Mutations in a minibinder for a Bacteroidota HTH araC/xylS-type domain-containing protein

The target was an HTH araC/xylS-type domain-containing protein from Bacteroidota.

Target sequence: MSHFSLHKGKSPEIQAFPHLIEFFRKKIQQVLPNSMPVKENQGLRIVFVLEGKFEWIIDNQSITVYPNDAVLVFPKQKFGGAKEMWDVGVVISISISPRFFSEEGELILGEWSSISEAEQRLIGKLLSLNKKPVLQNFKPLGEILQKLENEVFSNELGFKTRINHLLDEFLITTARQLSKQENQRRDFPQTFQKLDQILRGNLAHPWTVEEMAVIMGLGITAFTEKVKSYSGFSPLNYLINLRISEAIRLLKTTNISLTDIALDTGFYSSQHFSTTFKKLTGYTPGHYRKNE

Starting minibinder sequence: DDDDVELTEEEEKFEELFDKIKDIDDKEERGEEIVKVLGELFKTADDKEKLRNDARKFARYMGGFTREEADELLERGER

Predicted complex (target, then binder):
């Protein structure tokens, strides 16, 4: 299922769950003006990015969100697109209404939750102390949301109970991630954007992992671990994917020869460029230029 | 799996080598894999000067080695 949208008071699929305000998967294939205005958020919201890069605003703070990141938005925060519209990509979002949630971290979920009162208070405290809206590289949350999507449309034995259990798992998993991130030193995605920009500005250079680590102010081992955690790629593999991304842009926007594109994007031969391009895109560069 | 791009035997070896080393974090381990493949290639190469140039480019652009480090790998592999 590539798109669905469930809203409290409108969607029969969630009528049995008054604590579920909104649950949707949105596939955005083109940019539409005013499609995501900045407005007051209702409930406790998480937006998980499956595909694409999104630029959003939360309470006047601009953020950039990448695949497998999640964004946590609290009740009454102003949330929307940085240009008041959705970027191209795929997101899945859920918003729940606790019975009570205060700025001091008092959390009461409601009778639907099996989380103990003591654990609800701990979760509430972790949420209220959180100062960073982006939960980076949080694939387990995406997996829970996918299970919720499947269950909400299933109507199989026990689906109501399982949906509430998945909502509890969602809250517990979020709280555990918040506890881990509070111990992190710096916001790696913003620093990683600096690396990305420097690499894109000089792709023809034969970058070493050491050079990239120096740009990030990290030792090689820490740099490698963070790049893998953030991007899903080793540093060398990340660089190759970036080179192919630029090659695609050049193929679509210029008449530069395939040989020159290979050199300009840092491939050591036209043969390696063509092979790598086909592995990553499914097409040879020449075929891609003619048909795409 | 395989694409329909025609590669020389040396180019195929370099493609296989890259697929193996691109996810090896340890630089010394990446270097040892390169040296191993170069040793095989130098035994059968018709144009050893061309092979040296291609291997140096590979080590620098795909292996993440400096020019000096690439030269050291070539010396070890040719030996």
């Amino acid at each position: 299922m590539s798109h669905f949208s469930l809203h409290k008071g409108k969607s029969p699929e969630i009528q049995a769950f008054p604590h579920l305000i909104e649950f949707f998967r949105k596939k955005i294939q083109q940019v539409l003006p005013n499609s995501m205005p900045v407005k007051e958020n209702q409930g406790l919201r998480i937006v998980f990015v499956l595909e694409g890069k999104f630029e959003w605003i939360i309470d006047n703070q601009s953020i950039t969100v990448y695949p497998n990141d999640a964004v946590l938005v609290f009740p009454k925060q102003k949330f929307g697109g940085a240009k008041e519209m959705w970027d191209v990509g795929v997101v899945i979002s859920i918003s729940i209404s606790p019975r009570f949630f205060s700025e001091e971290g008092e959390l009461i979920l409601g009778e639907w939750s099996s989380i103990s009162e003591a654990e609800q208070r701990l979760i509430g405290k972790l949420l209220s102390l959180n100062k960073k809206p982006v939960l980076q590289n949080f694939k387990p949350l995406g997996e829970i949301l996918q299970k919720l999507e499947n269950e909400v449309f299933s109507n199989e034995l026990g689906f109501k109970t399982r949906i509430n259990h998945l909502l509890d798992e969602f809250l517990i998993t979020t709280a555990r991630q918040l506890s881990k991130q509070e111990n992190q030193r710096r916001d790696f995605p913003q620093t990683f954007q600096k690396l990305d920009q420097i690499l894109r500005g000089n792709l023809a250079h034969p970058w070493t992992v050491e050079e990239m680590a120096v740009i990030m102010g990290l030792g090689i081992t820490a740099f490698t671990e963070k790049v893998k955690s953030y991007s899903g790629f080793s540093p060398l593999n990340y660089l190759i994917n970036l080179r192919i991304s630029e090659a695609i842009r050049l193929l679509k926007t210029t008449n530069i020869s395939l040989t020159d594109i290979a050199l300009d994007t840092g491939f050591y031969s036209s043969q390696h460029f063509s092979t790598t391009f086909k592995k990553l895109t499914g097409y040879t560069p020449g075929h891609y230029r003619k048909n795409e | 799996d395989d694409d329909d791009v025609e590669l020389t035997e040396e180019e195929e070896k370099f493609e296989e080598l890259f697929d193996k080393i691109k996810d090896i974090d340890d630089k010394e381990e990446r270097g040892e894999e390169i040296v191993k493949v170069l040793g095989e290639l130098f035994k059968t190469a018709d144009d050893k000067e061309k092979l040296r140039n291609d291997a140096r480019k590979f080590a620098r652009y795909m292996g993440g080695f400096t020019r000096e480090e690439a030269d050291e790998l070539l010396e070890r592999g040719e030996r």

Binding was never measured, and all structures and outcomes described here came from a structure prediction model.

1. Mutating binder Lys22 to Ser, in helix 1, left predicted affinity essentially unchanged. Serine kept the backbone hydrogen bond to target Ser234, and hydrogen-bonded to target Asn237 where lysine had rested against it. Elsewhere, binder Glu69 no longer lay near the like charge of target Glu210. The starting sequence remained the working design.

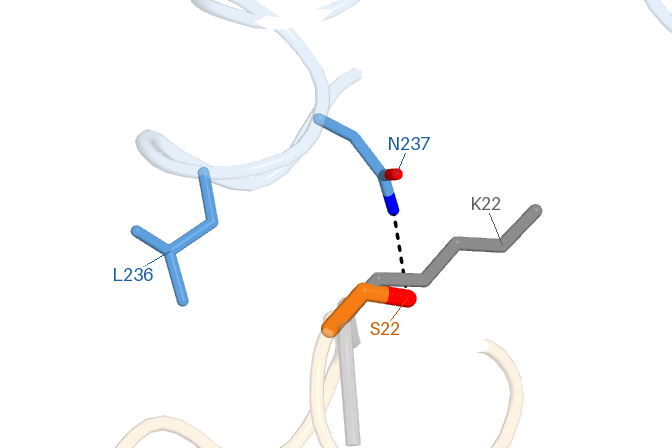
Lys22 to Ser near target Leu236 and Asn237, with the old side chain gray, the new one orange and target residues blue. Throughout, dashed lines are the polar contacts of just the one model drawn; some don't hold up in repeat predictions, and the text doesn't count them.

2. With Met62 to Gln in helix 3, the design ranked higher. Methionine had lain against target Ile240, Tyr268 and His272. Glutamine gave up Ile240, kept both rings and hydrogen-bonded to the target backbone at Gly266 and Tyr268, while binder Tyr61 exchanged Tyr268 for Gly266. The amide probably helped by satisfying polar backbone groups in this target loop. This became the working design.

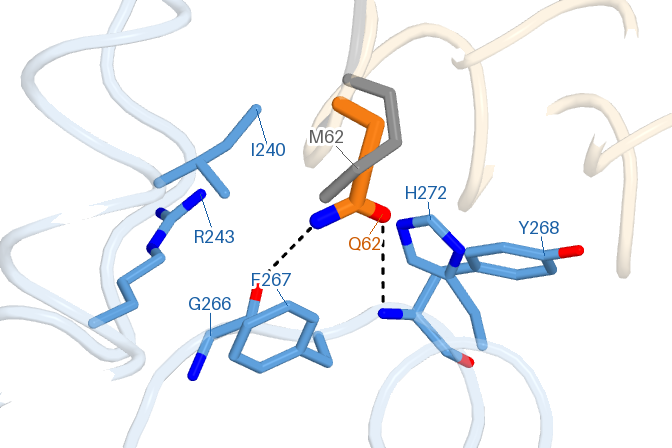
Met62 to Gln among target Ile240, Gly266, Tyr268 and His272.

3. Arg60 to Gln and Tyr61 to Leu, both in helix 3, together raised predicted affinity. Gln60 only grazed target Pro206, which arginine had leaned on, and Trp207. Leu61 preserved tyrosine's contacts with target Pro206 and Gly266 and its backbone hydrogen bond to Arg243, and it also reached Tyr268, as binder Phe14 now did. Closer nonpolar packing around that ring may explain the gain, although neither mutation was tested alone. Both were carried forward.

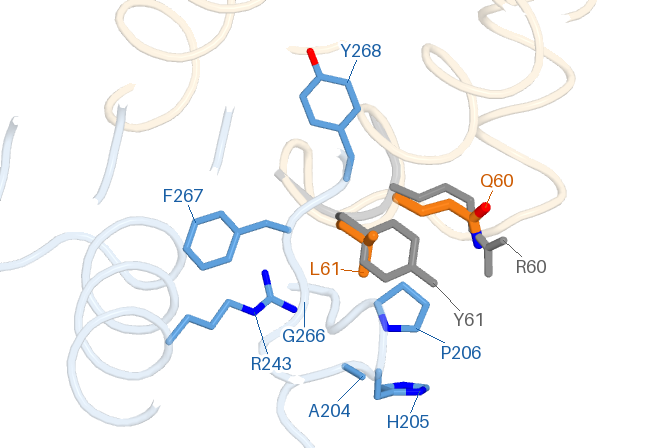
Tyr61 to Leu and Arg60 to Gln beside target Pro206, Arg243, Gly266 and Tyr268.

4. The design with Asp19 to Ile in helix 1 and Asp25 to Leu in the following loop was far less likely to bind, by the model. The aspartates had formed salt bridges with target Lys279 and Lys228, respectively. Ile19 merely lay against Lys279, and Leu25 against target Thr224 and Ser234. Nonpolar contact was apparently a poor substitute for charge pairing, and the mutations were discarded.

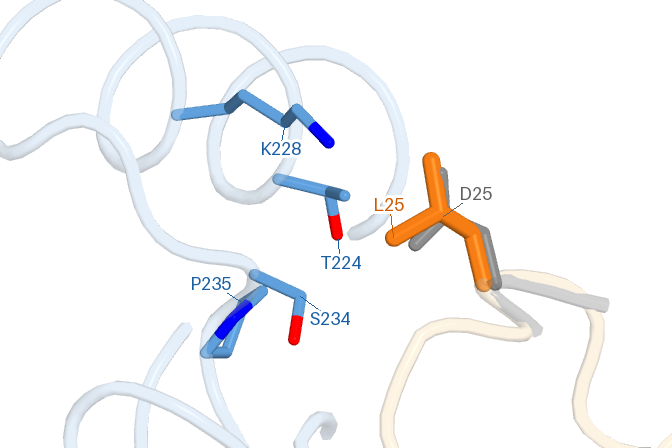
Asp25 to Leu near target Thr224, Lys228 and Ser234.

5. Glu28 to Asp, in helix 2, was predicted to be harmless but brought no benefit. Neither side chain made lasting contact with the target, and the charge was conserved. The working design kept Glu28.

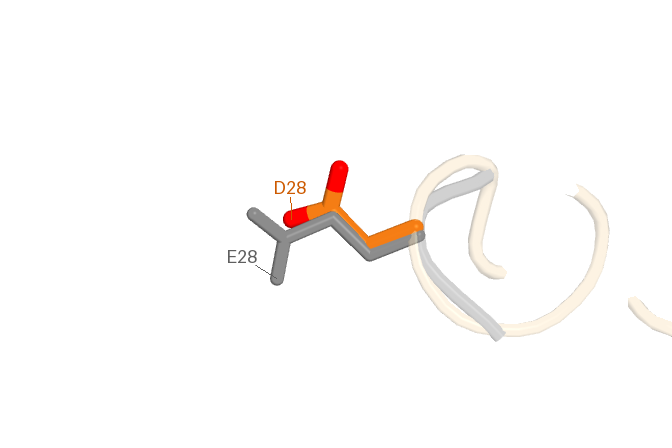
Glu28 to Asp, with no target residue close enough to be drawn.

6. When Phe14 was mutated to Asn and Phe18 to Lys, predicted affinity fell sharply. These helix 1 rings had covered target Tyr268 (Phe14) and Ile240 and His272 (Phe18). The model could not place the mutant reliably, so its contacts were unknown. Polar replacements plausibly removed a hydrophobic anchor, and both phenylalanines were retained.

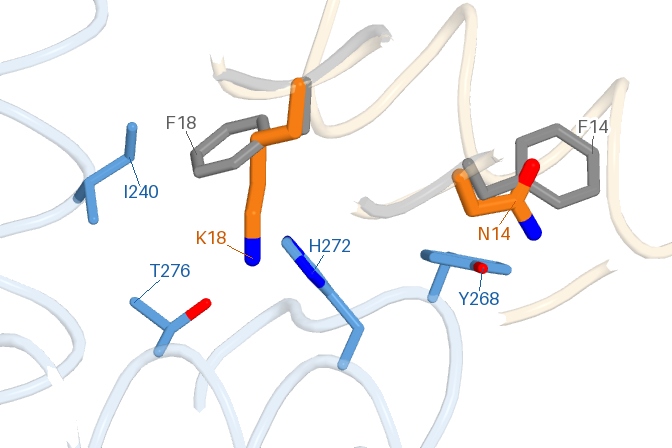
Phe18 to Lys and Phe14 to Asn, overlaid on the earlier design's pose near target Ile240, Tyr268 and His272.

7. Glu11 to Trp with Phe18 to Met, also in helix 1, ranked far lower. Glu11 had touched target Gln271, and Phe18 had met Ile240 and His272, but the mutant had no dependable binding position. Methionine may have been an inadequate stand-in for the flat ring, or tryptophan too bulky beside Gln271. Neither was kept.

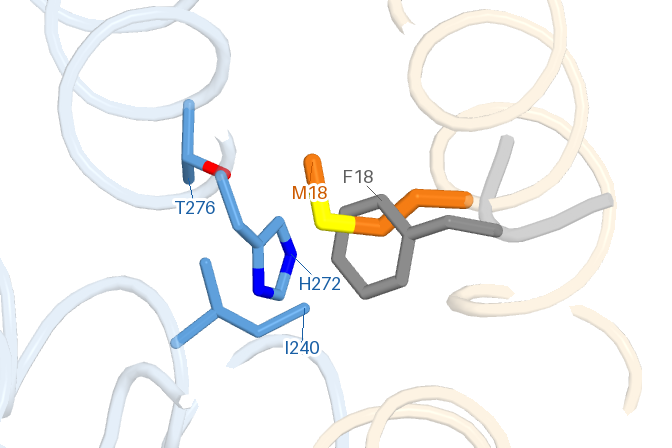
Phe18 to Met near target Ile240, His272 and Thr276.

8. Asp4 to Ile and Val5 to Tyr, in the N-terminal loop, were predicted to be neutral as a pair. In the working design, Asp4 only brushed target Lys278 and Thr284, and Val5 had no consistent partner. Ile4 settled against Thr284 and Tyr5 against target Gln271, but contacts from a presumably flexible tail seemed to add little. The working design stood.

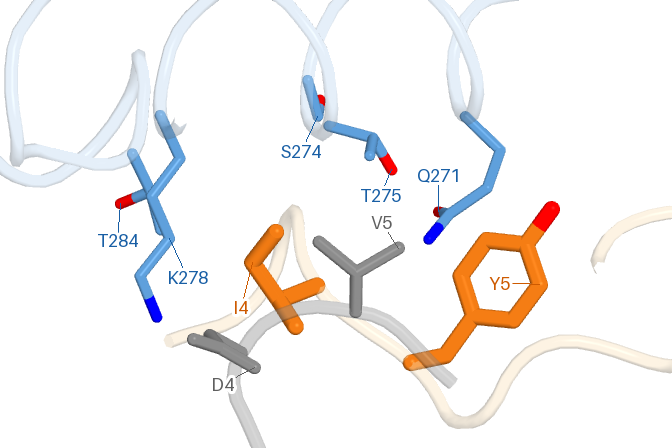
Asp4 to Ile and Val5 to Tyr near target Gln271, Lys278 and Thr284.

9. The model predicted Asp23 to Leu, in the loop after helix 1, combined with Arg30 to Gln, in helix 2, to be very harmful. Asp23 had hydrogen-bonded to target Asn237, which a leucine side chain cannot do, and Arg30 had lain against target Leu236. Either loss could have mattered, but the mutant's placement was too uncertain to read, and it was set aside.

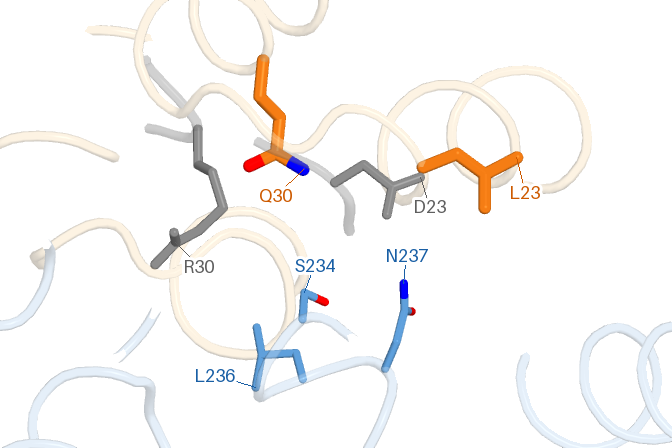
Asp23 to Leu and Arg30 to Gln near target Ser234, Leu236 and Asn237.

10. Leu61 to Asn, in helix 3, lowered predicted affinity. Asparagine kept the backbone hydrogen bond to target Arg243, stayed against Gly266 and gained a hydrogen bond to its backbone. However, it lost leucine's contacts with target Pro206 and Tyr268. Covering those rings appeared to be worth more than the added polar bond, and Leu61 stayed.

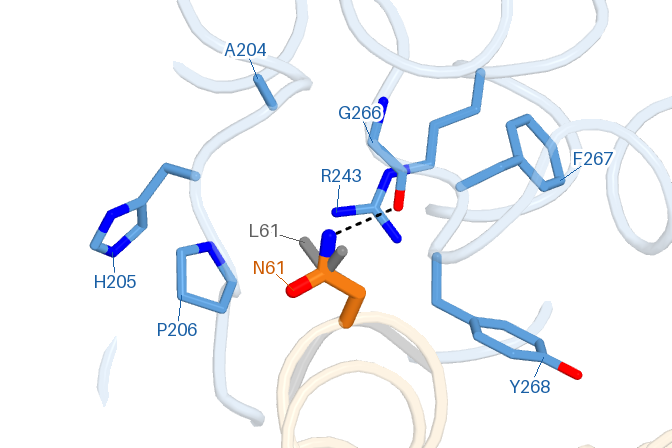
Leu61 to Asn among target Pro206, Arg243, Gly266 and Tyr268.

11. Phe65 to Met, in the loop after helix 3, ranked about level with the working design. Both side chains only skimmed target Thr208, suggesting that this peripheral site tolerated either hydrophobic residue. The mutation was not adopted.

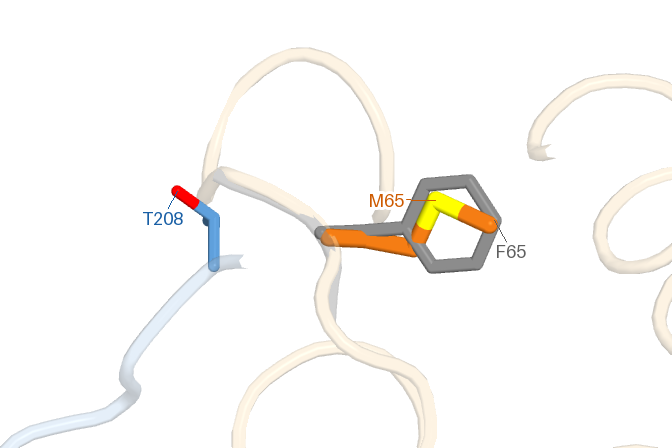
Phe65 to Met beside target Thr208.

12. Lys22 to Ile in helix 1 and Lys57 to Arg in helix 3 made the design more likely to bind, by the model. Ile22 retained lysine's backbone hydrogen bond to target Ser234 and its contact with Asn237, and added a nonpolar contact with Leu236. Arg57 lay along target Tyr268, as lysine had, and also hydrogen-bonded to its backbone. Either addition could have accounted for the gain, and both mutations entered the working design.

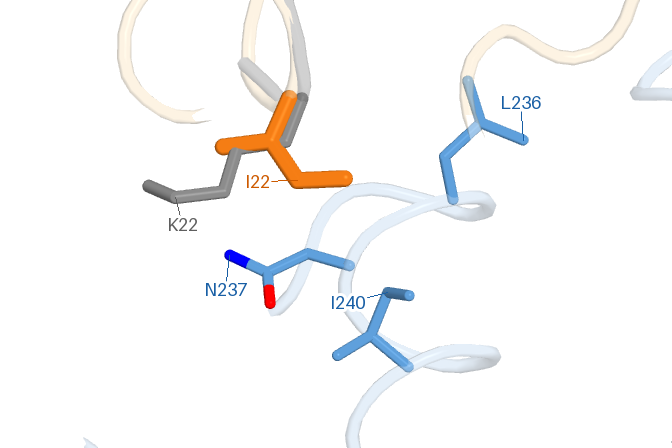
Lys22 to Ile near target Leu236, Asn237 and Ile240.

13. Predicted affinity held steady with Lys13 to Leu in helix 1 and Gln60 to Met in helix 3. Position 13 had no regular target partner in either form. Met60 rested on target Pro206, which glutamine had hardly reached, yet this nonpolar contact brought no evident advantage. Neither mutation was carried forward.

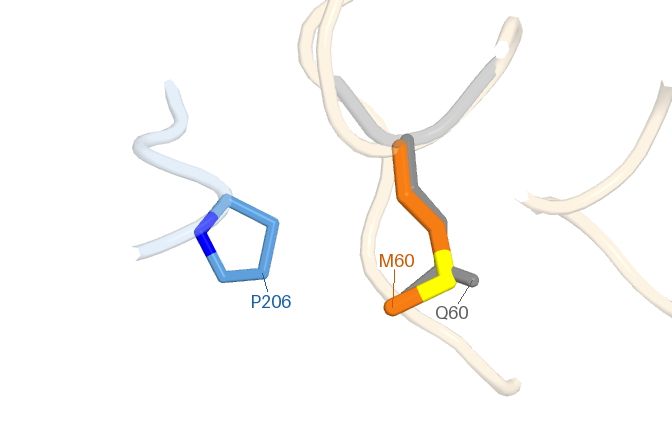
Gln60 to Met beside target Pro206.

14. Val5 to Glu in the N-terminal loop, paired with Arg30 to Glu in helix 2, was predicted to be harmful. Val5, which by now touched target Gln271, lost that contact on mutation, and binder Leu7 lost it too. Glu30 scarcely reached target Leu236, perhaps because it was shorter than arginine. The working design was unchanged.

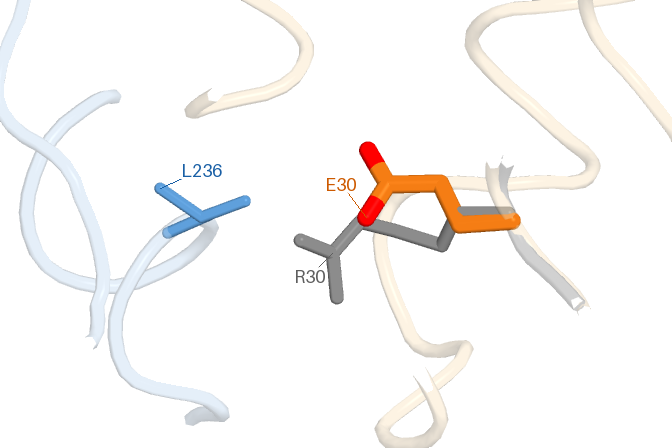
Arg30 to Glu near target Leu236, with the old binder overlaid on the new pose.

15. The design carrying Asp19 to Glu in helix 1 and Arg30 to Val in helix 2 ranked lower. Glu19 maintained the salt bridge with target Lys279, whereas Val30 no longer reached target Leu236, and binder Ile22 also lost hold of that residue. Uncovering Leu236 was the likelier cause, though the pairing left this unproven. Both mutations were dropped.

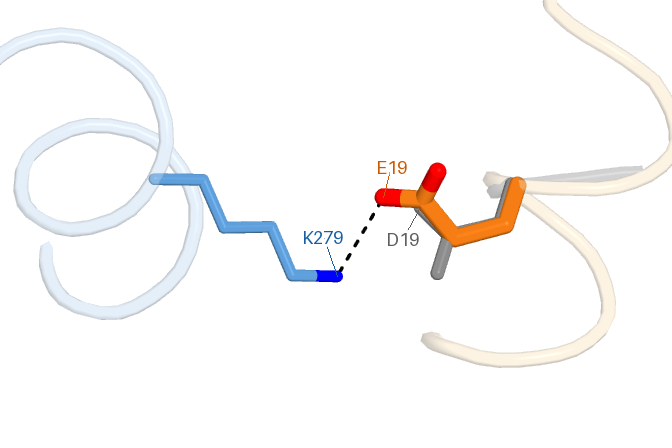
Asp19 to Glu beside target Lys279.

16. After Leu7 to Phe in the N-terminal loop and Gly64 to Leu in the loop following helix 3, predicted affinity dropped steeply. Leu7 had contacted target Gln271, and Gly64 had sat just within reach of target Trp207, Thr208, Glu210 and Leu236. No trustworthy complex emerged for the mutant. Added bulk may have crowded either site, or the loop may have needed glycine's flexibility. The pair was rejected.

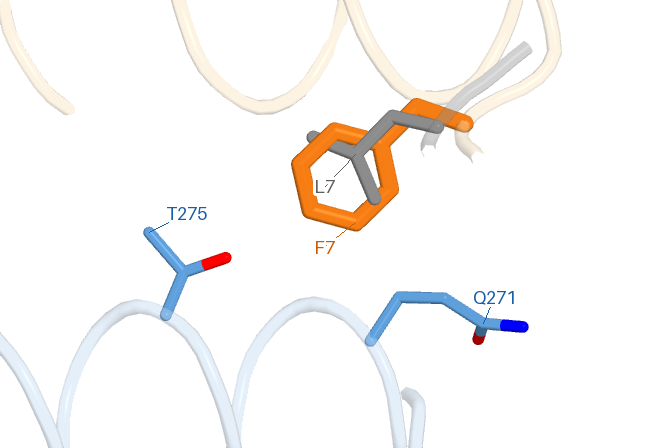
Leu7 to Phe near target Gln271 and Thr275.

17. Lys27 to Arg in helix 2 and Asp54 to Trp in helix 3 left the design less likely to bind, by the model. Lys27 had lain against target Glu210 in a salt bridge, whereas arginine, despite its equal charge, made only glancing contact. Trp54, like aspartate, remained at the fringe of target Tyr268. The lost bridge may have explained the decline, and neither mutation was kept.

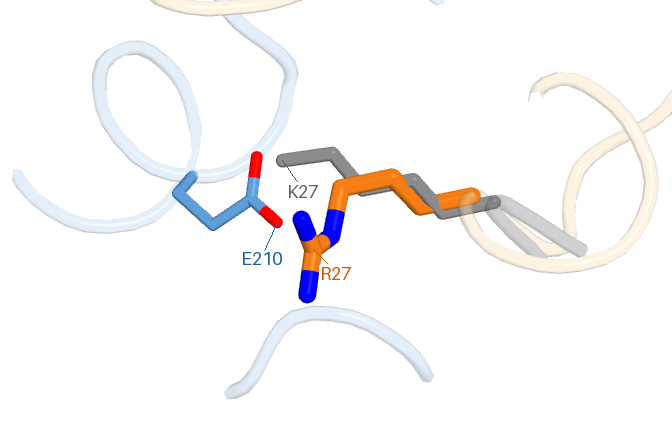
Lys27 to Arg beside target Glu210.

The best design overall was design 12, which carried Lys22 to Ile, Lys57 to Arg, Arg60 to Gln, Tyr61 to Leu and Met62 to Gln. It ranked far higher than the start, and its interface was predicted with confidence.

Final sequence: DDDDVELTEEEEKFEELFDKIIDIDDKEERGEEIVKVLGELFKTADDKEKLRNDARRFAQLQGGFTREEADELLERGER

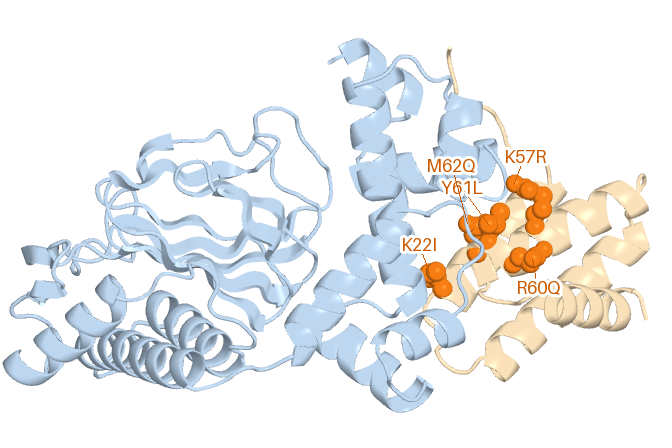
The final complex, with the target pale blue, the binder pale orange and side chains that differ from the start as orange spheres.

The predictions favored a binder that covered target Tyr268, Ile240, His272 and Pro206 with nonpolar side chains: phenylalanines at binder positions 14 and 18, and leucine at 61. Beside these, they favored hydrogen bonds to the target backbone at Gly266 and Tyr268, supplied by binder Gln62 and Arg57. Target Leu236 appeared best served by Ile22 and the long side chain of Arg30. Of these preferences, only glutamine over methionine at 62 and leucine over asparagine at 61 rested on single mutations.

Around this core, the favored designs kept complementary polar partners: binder Asp19 for target Lys279, Asp25 for Lys228, Lys27 for Glu210 and Asp23 for Asn237. Binder Glu15 hydrogen-bonded to target His272 but was never varied. The model disfavored designs that replaced Phe18, shortened Arg30, exchanged the interface aspartates for hydrophobic residues or enlarged Leu7 and Gly64 together, while extra nonpolar contacts from positions 4, 5 and 60 offered no predicted gain.